Mutating a minibinder against ribosomal protein YlxQ

The target is ribosomal protein YlxQ from an unclassified Candidatus Cloacimonadota bacterium, possibly just one domain of it. The site lies along its C-terminal helix and a neighbouring loop, and the binder is a helical miniprotein of 78 residues.

Target sequence: MGSEEKYSHIINLMQFARKAGKMVSGTDACLRDLRNNNLKLIIIAEDTSLKTVKRITDARNILESAVPIIRWGTQKELSSALGLPISGIFGIKDGQFAAKVLEYYSN

Starting binder: SRRTPEVRRELIALIRYIVRKFRRADKYDHHRALLRAAERGGNLEKIIEILLAAAKGLPPKDKREIRAVLRRLRRRLA

The two are predicted to dock like this:
């Protein structure tokens, strides 16, 4: 699958998840929902600082959470596509959206 | 890589085993999505990393065994 097609599919899924109320953005919001076991997938933009990435990965390790984390996109592209303030961390709260993102990301 | 087709076959077999053994452990529905990706020529390194994280939700003995296989497959791609 070409990278342009994969990009479009994942962006569309994230936009649909947001419209459905199934997305959160920002480090603190994602950490909160991770602690509350509300997340099915975490998407970390590839240009997110190592310090911020470590906050997420450390929390997942301490909680022994099985929630997948993927590195994909840039903060500007993802935030702009979602109509949100600049963020490097996004969470999907729905299993079907998360599974489809993982499938395209892995393809 | 010359080893990629062999790793893909073994990874597909592992994912099928996980899906069959843990029908109700698939609460994130990602095992079936990753199986489809693997069967369609998907990126094995990405699939393995996602499965390593997902294995944390399995019983301790299965977690150790499945993670050991996944790490061995990852080494063969390197």
């Amino acid at each position: 699958m070409g990278s342009e097609e994969k990009y479009s599919h994942i962006i569309n899924l994230m936009q649909f998840a947001r419209k459905a109320g199934k997305m959160v953005s920002g480090t603190d919001a994602c950490l909160r929902d991770l602690r509350n076991n509300n997340l099915k997938l975490i998407i970390i933009a590839e240009d997110t600082s190592l310090k911020t990435v470590k906050r997420i990965t450390d929390a997942r390790n301490i909680l022994e959470s099985a929630v997948p984390i993927i590195r994909w996109g840039t903060q500007k592209e993802l935030s702009s596509a979602l109509g949100l303030p600049i963020s490097g961390i996004f969470g999907i709260k729905d299993g079907q959206f998360a599974a489809k993102v993982l499938e395209y990301y892995s393809n | 890589s010359r080893r990629t087709p062999e790793v893909r076959r073994e990874l597909i077999a592992l994912i099928r085993y996980i899906v069959r053994k843990f029908r109700r452990a698939d609460k994130y529905d990602h095992h079936r999505a990753l199986l489809r990706a693997a069967e369609r020529g998907g990126n094995l390194e990405k699939i393995i990393e996602i499965l390593l994280a997902a294995a944390k939700g399995l019983p301790p003995k299965d977690k150790r065994e499945i993670r050991a296989v996944l790490r061995r497959l990852r080494r063969r791609l390197a």

All structures here are predicted, and every verdict on binding comes from scoring their interfaces rather than from measurement.

At the start, the binder's second helix sets His30, Ala33 and Ala37 against target Leu102, Ala99 and Ser106, while its Arg36 and Arg40 form salt bridges with target Glu103. In the following loop, binder Asn43 shares a main-chain hydrogen bond with target Ser106. The third helix lays Ile50 on target Pro68, Leu102 and Tyr105, and reaches target Asn61 and Ala66 with Lys56. Mutations are always in the binder, and each design is built from and compared with the current lead, initially this starting sequence.

The first design carries Gly42Tyr, and the modelled interface deteriorates sharply. The glycine sits in the loop between the second and third helices, just grazing target Ser106 and Asn107. With tyrosine there, the binder cannot be placed reliably. The turn may need glycine's backbone freedom or lack room for a ring.

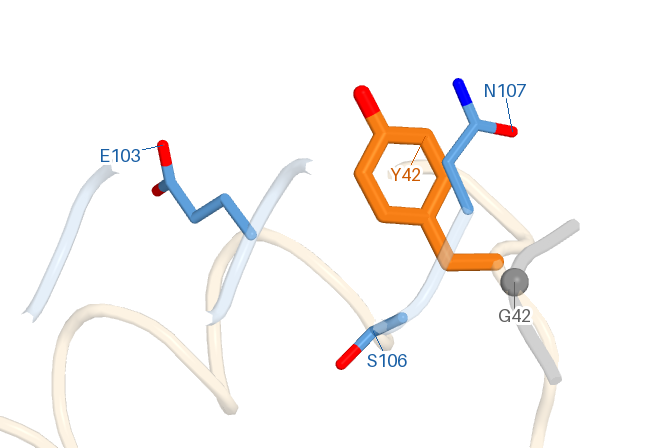
Gly42Tyr near target Glu103, Ser106 and Asn107, with the old side chain in gray, the new one in orange and target residues in blue. Throughout, dashed lines are the polar contacts of just the one model drawn; the discussion ignores those that don't recur across predictions.

Arg40Phe+Asn43Asp gives a large predicted loss. It replaces both an arginine paired with target Glu103 and the loop residue bonded to the backbone of target Ser106, and no trustworthy complex emerges. Making this corner more negative may suit it poorly to the nearby glutamate, but the two mutations cannot be judged separately.

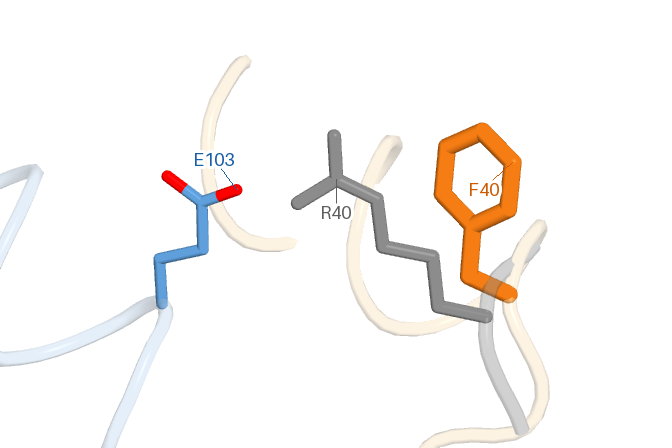
Arg40Phe beside target Glu103.

With Asp29Pro+Ala53Ser, predicted affinity increases greatly. In the second helix, Asp29 only brushed target Ala99, whereas the proline rests on target Lys40 and Gly95. In the third, Ser53 turns a marginal contact into a hydrogen bond with target Arg60. Binder Asp26 and His30 also gain hydrogen bonds, to target Lys40 and the Ala66 backbone, although some packing on target Pro68 and Leu102 goes. Proline suits the start of a helix and serine adds a hydroxyl with little bulk, so either could be responsible. This becomes the current lead.

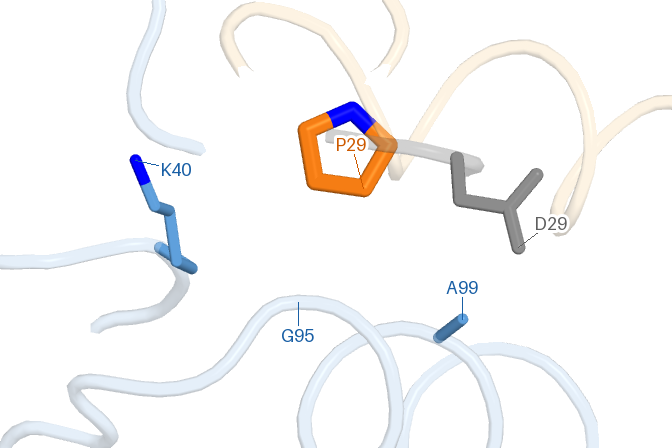
Asp29Pro with target Lys40, Gly95 and Ala99.

Arg36Ser+Arg40Glu is far inferior by the score. Both salt bridges from the second helix to target Glu103 vanish, the replacements hardly reach the target, and binder Pro29 loses its packing. Stripping the positive charge opposite a glutamate, and adding an acid as well, probably spoils the electrostatic match.

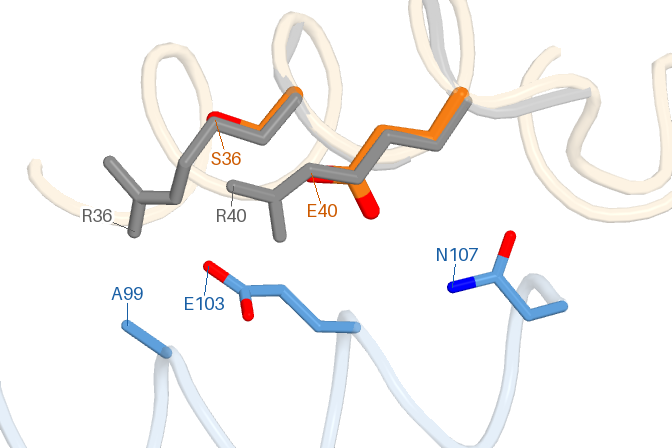
Arg36Ser+Arg40Glu with target Ala99, Glu103 and Asn107.

Asp26Glu+Lys56Pro is predicted to be strongly deleterious. The loop residue at binder position 26 loses its backbone hydrogen bond with target Lys40. Pro56 lies against target Arg60, Asn61 and Glu64, where the current lead's lysine only skims Asn61, but binder Pro29 and His30 give up contacts. Proline lacks an amide hydrogen and may distort the third helix at a cost that its new packing cannot repay.

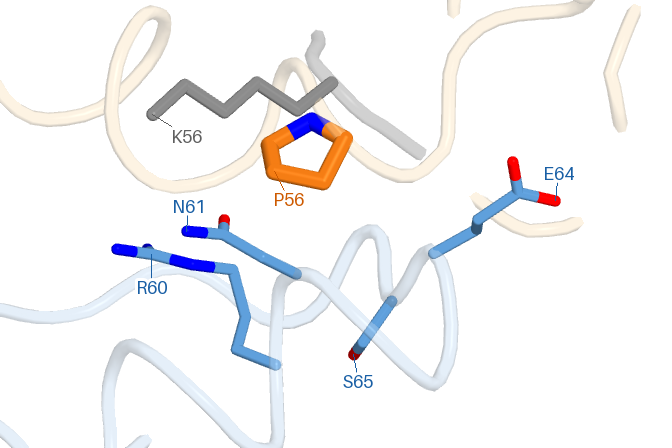
Lys56Pro among target Arg60, Asn61, Glu64 and Ser65.

Next comes His30Tyr+Ala33Phe, for which predicted affinity decreases steeply. In the current lead, His30 sits on target Ala66 and Pro68 and hydrogen bonds to the Ala66 backbone, while Ala33 fits against target Ala99. The mutant has no dependable docked position. Two larger rings on this face of the second helix plausibly hold it off the target.

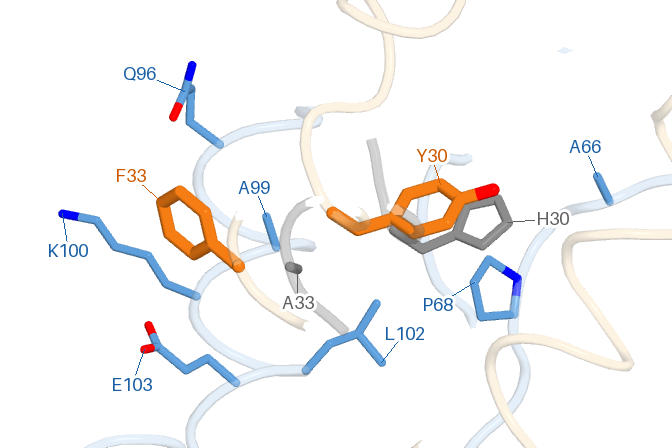
His30Tyr+Ala33Phe with target residues including Ala66, Pro68, Ala99 and Leu102.

Arg36Ser+Ile47Val brings a large predicted loss. Serine gives up the arginine's packing and salt bridge with target Glu103, and in the third helix valine, one carbon smaller than isoleucine, scarcely reaches target Ser106. Both designs containing Arg36Ser fare badly, which suggests that this arginine matters, though each carries a second mutation.

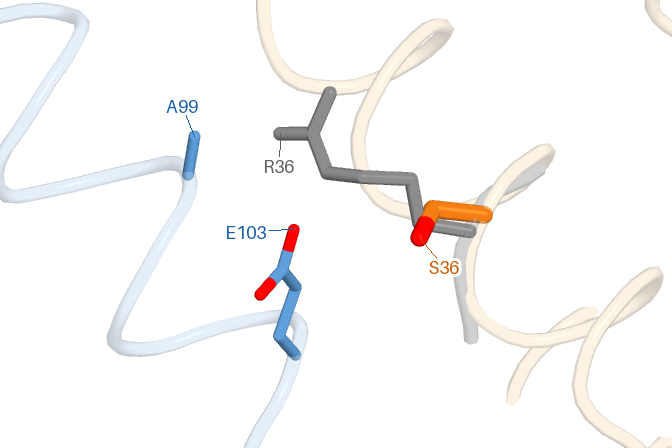
Arg36Ser opposite target Ala99 and Glu103.

The modelled interface improves with Ala54Leu+Arg67Lys. Ala54, in the third helix, made only glancing contacts, and leucine reaches far enough to pack against the nonpolar ring of target Pro68. Nearby contacts rearrange: binder Tyr28 takes over target Lys40, and binder Pro29 picks up target Gln96 and Ala99. Binder position 67, in the fourth helix, has no lasting target contact before or after, so the leucine is the likelier cause, although it is not tested alone. Both mutations pass into the current lead.

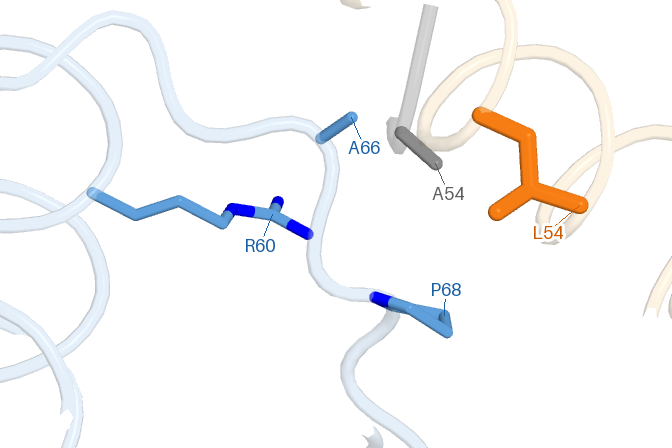
Ala54Leu with target Arg60, Ala66 and Pro68.

Lys56Arg is predicted to be neutral. Like the lysine, the arginine lies along target Ser65 and Ala66 with its positive charge close to target Arg60. It adds a hydrogen bond to target Asn61, which may be worth little where water competes for the same groups. The current lead keeps its lysine.

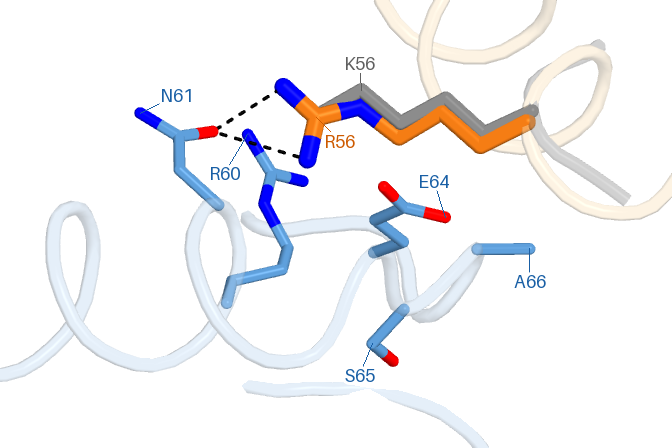
Lys56Arg alongside target Arg60, Asn61, Ser65 and Ala66.

By the score, Leu34Tyr+Lys56Asn is markedly inferior. The local contacts look attractive: Tyr34 reaches target Leu102, where leucine only grazed target Ser106, and Asn56 removes the like-charge pairing with target Arg60 while bonding to the target Ser65 backbone. Binder Lys63 even gains a salt bridge with target Glu64. However, binder Tyr28 and Pro29 lose their hold on target Lys40, Gly95 and Gln96, so the new contacts may come at the expense of seating the second helix.

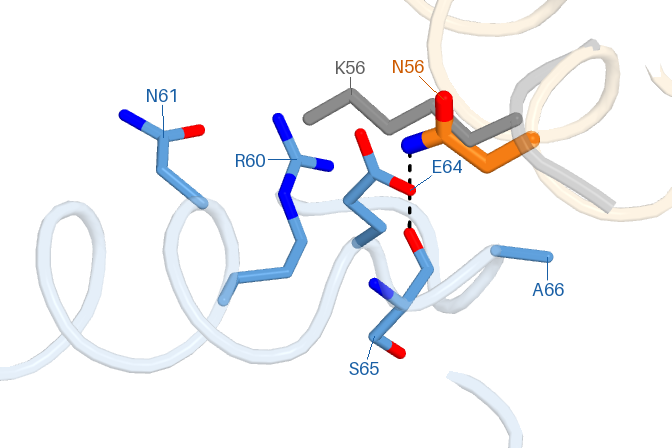
Lys56Asn with target Arg60, Glu64, Ser65 and Ala66.

For Tyr28Met+Asn43Gln, the modelled interface deteriorates badly. Methionine does not keep the tyrosine's contact with target Lys40, and binder Pro29 loses its packing. Gln43 lacks the main-chain bond to target Ser106 and instead meets target Ile62, on another part of the surface. That suggests the whole binder has shifted, with no way to say which mutation moves it.

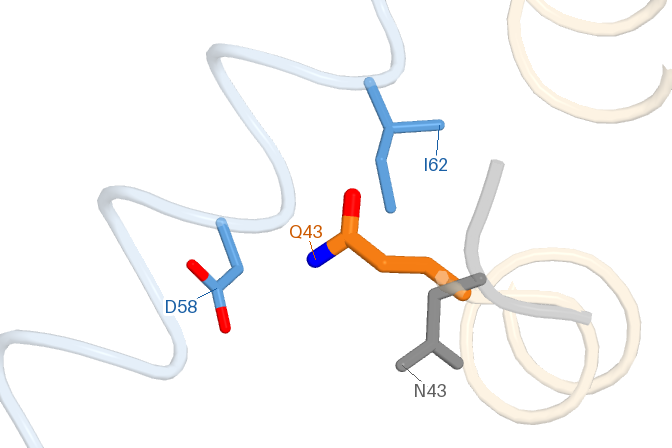
Asn43Gln near target Asp58 and Ile62, with the old binder laid onto the new pose.

Lys27Phe yields a predicted gain. The lysine, in the loop before the second helix, had no persistent partner, whereas the phenyl ring packs against target Lys40, Ala66 and Val67. It probably covers a nonpolar patch that includes the aliphatic part of Lys40, a place where a second positive charge has little to offer. Binder Ser53 gains hydrogen bonds to the backbone of target Ala66 and Val67, while binder Tyr28 and Pro29 shed some packing. This design is now the current lead.

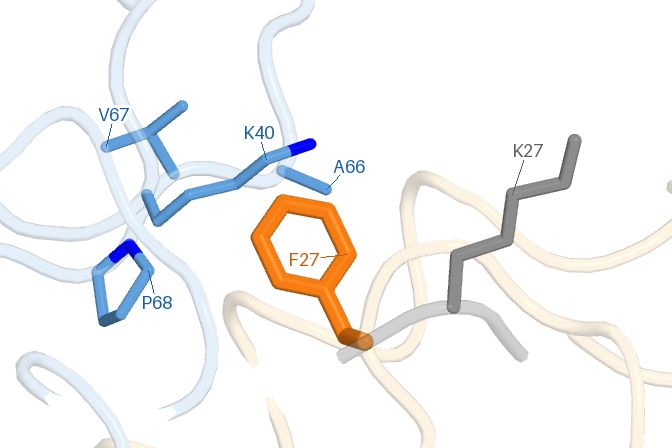
Lys27Phe with target Lys40, Ala66, Val67 and Pro68, the old binder superposed on the new pose.

With Leu34Phe, predicted affinity decreases. The ring trades a faint touch on target Ser106 for packing on target Leu102, so the contacts do not explain the loss. Tyrosine made the same contact earlier, also in an inferior design, hinting that an aromatic side chain fits poorly at this point in the second helix.

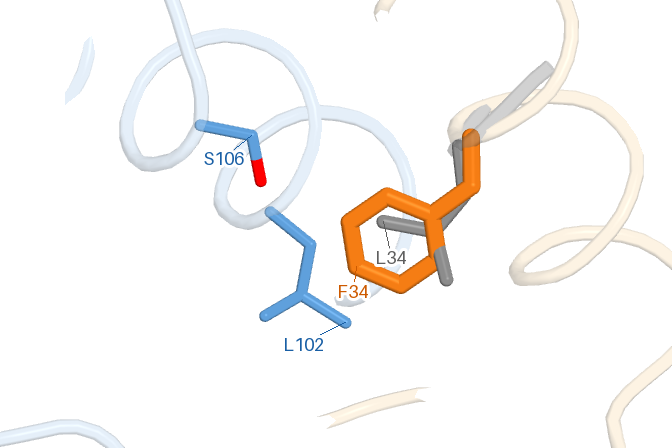
Leu34Phe near target Leu102 and Ser106.

Leu54Tyr is predicted to be highly deleterious. Tyrosine keeps the contact with target Pro68 and extends to target Leu102, but binder Phe27 comes off target Lys40 and Val67, and binder Pro29 off target Gln96. The space seems to fit a leucine, with the longer, stiffer tyrosine displacing its neighbours.

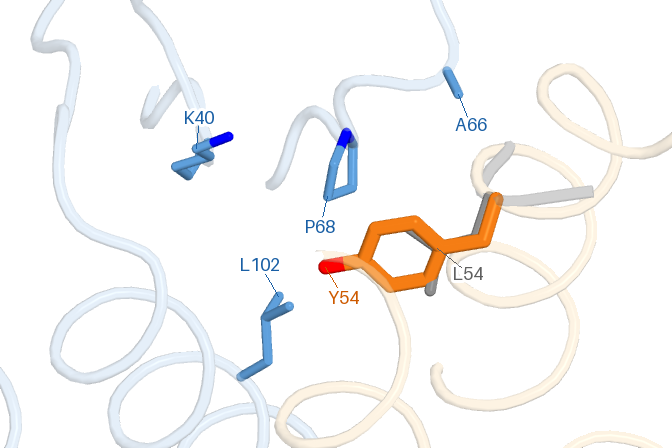
Leu54Tyr among target Lys40, Ala66, Pro68 and Leu102.

Arg40Ile leaves predicted affinity essentially unchanged. The salt bridge with target Glu103 disappears, and isoleucine merely brushes target Asn107. That bridge therefore looks dispensable here, presumably because binder Arg36 still pairs with the glutamate. It also cautions against blaming the earlier losses involving binder position 40 on this bridge alone. The mutation is not carried forward.

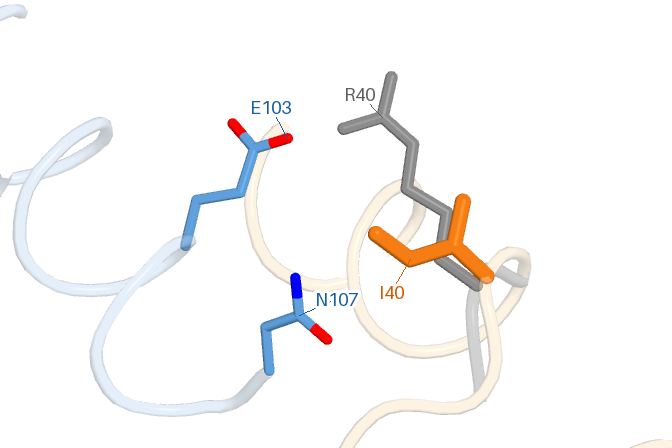
Arg40Ile beside target Glu103 and Asn107.

A large predicted loss follows from Ala33Val+Lys46Arg. Valine stays on target Ala99 and adds target Glu103, against which binder Arg36 no longer packs. In the third helix, Arg46 keeps the lysine's packing and backbone hydrogen bond with target Tyr105 and avoids the charge of target Lys6, but loses target Ser106. Binder Ser53 also loses its bond to the target Ala66 backbone. The branched valine may crowd a close approach between helices, though the arginine could contribute too.

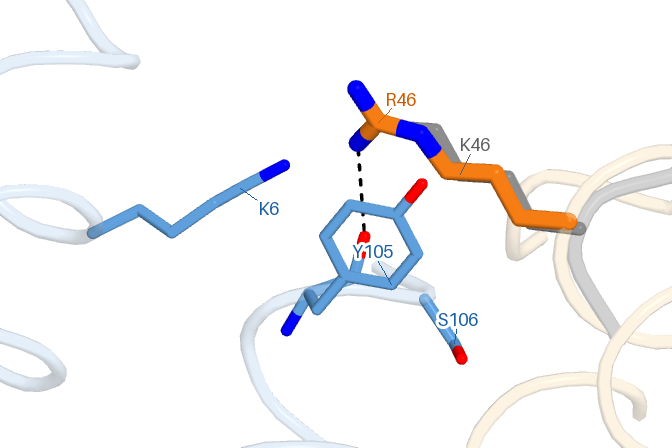
Lys46Arg with target Lys6, Tyr105 and Ser106.

Ile50Tyr+Lys56Ile is much inferior by the score. Ile50 had been packed against target Leu102 and Tyr105, and Lys56 against target Ser65 and Ala66; after the change, the prediction settles on no convincing complex. Tyrosine may be too large for that central hydrophobic contact, while isoleucine may lack the reach and polarity to follow the target loop.

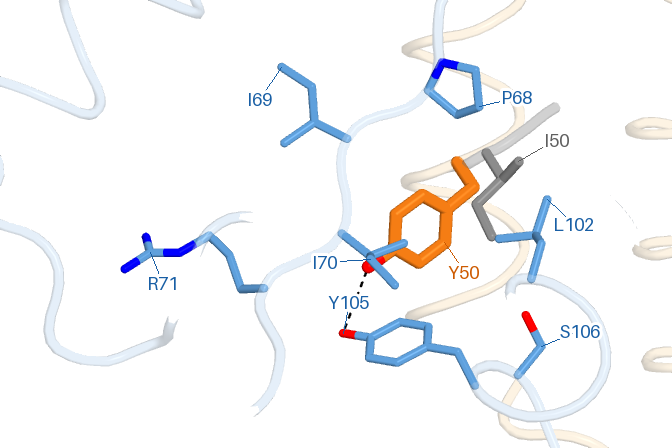
Ile50Tyr with target residues including Pro68, Ile70, Leu102 and Tyr105.

Under Pro29Asp+His30Asn, the modelled interface deteriorates severely. Proline's packing on target Gln96 gives way to fleeting contacts. His30 had hydrogen bonded to the target Lys40 backbone and packed against target Pro68, Gly95 and Leu102, and the smaller asparagine retains only Leu102. Binder Phe27 loses its patch as well, suggesting that the loop and the start of the second helix work as a unit.

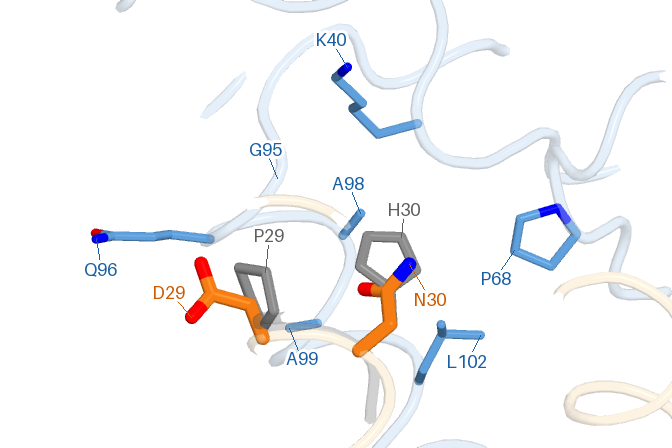
Pro29Asp+His30Asn with target Lys40, Pro68, Gly95, Gln96 and Leu102.

Ala33Glu is predicted to be deleterious. The glutamate keeps alanine's contact with target Ala99 and forms a salt bridge with target Lys100, but it also lies against target Glu103. Repulsion between the acids, along with the cost of fitting a charged group into a tight spot, probably outweighs the new bridge.

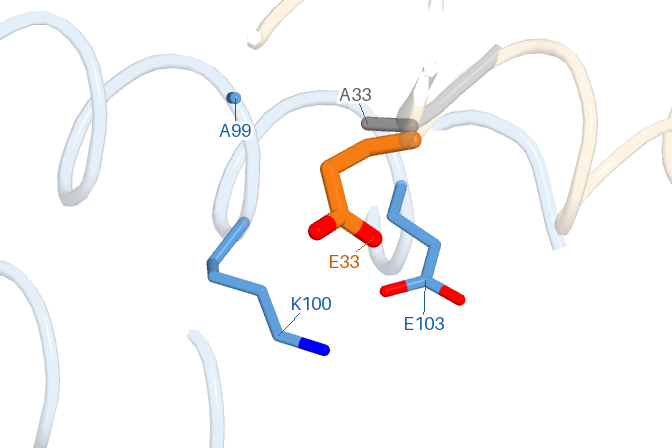
Ala33Glu facing target Ala99, Lys100 and Glu103.

The best design overall is therefore Lys27Phe+Asp29Pro+Ala53Ser+Ala54Leu+Arg67Lys. It is far superior to the starting binder by the score, and its interface is predicted with confidence.

Final binder: SRRTPEVRRELIALIRYIVRKFRRADFYPHHRALLRAAERGGNLEKIIEILLSLAKGLPPKDKREIKAVLRRLRRRLA

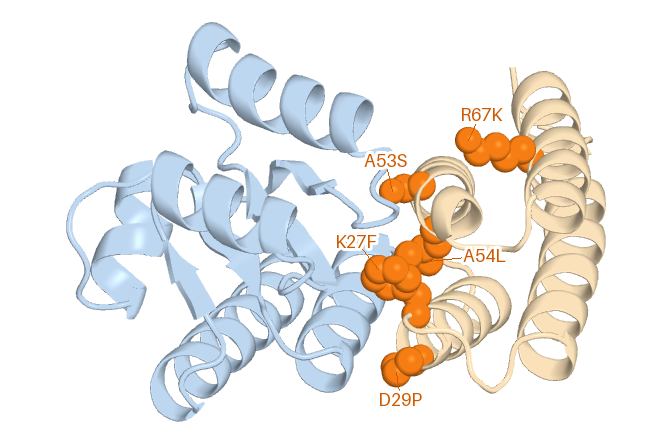
The whole final complex, with the target in pale blue, the binder in pale orange and side chains that differ from the start as orange spheres.

Against this target, the predictions favor a binder that covers the surface around target Lys40, Ala66, Val67 and Pro68 while staying close to the C-terminal helix. The clearest evidence is for phenylalanine at binder position 27. Beside it, they favor a rigid Pro29 and a His30 that both packs and hydrogen bonds. On the binder's third helix, they favor a small hydroxyl at 53 for target Arg60 and the loop backbone, leucine at 54 for target Pro68, and isoleucines at 47 and 50 for target Leu102, Tyr105 and Ser106. Most of these preferences rest on paired mutations and are correspondingly less certain.

Along the target's C-terminal helix, the favored binder keeps a small Ala33 against target Ala99, Arg36 paired with target Glu103, and the Gly42 and Asn43 turn, with Lys46 nearby, at target Tyr105 and Ser106. There is some latitude at binder position 40, which accepts isoleucine, and at 56, which accepts arginine. The predictions argue against aromatic rings at binder positions 34, 42 and 54, an acid at 33 and, more tentatively, extra bulk at 30, 33 or 50. An added contact is no guarantee of a predicted gain, particularly when it unseats the binder's segment from 27 to 30.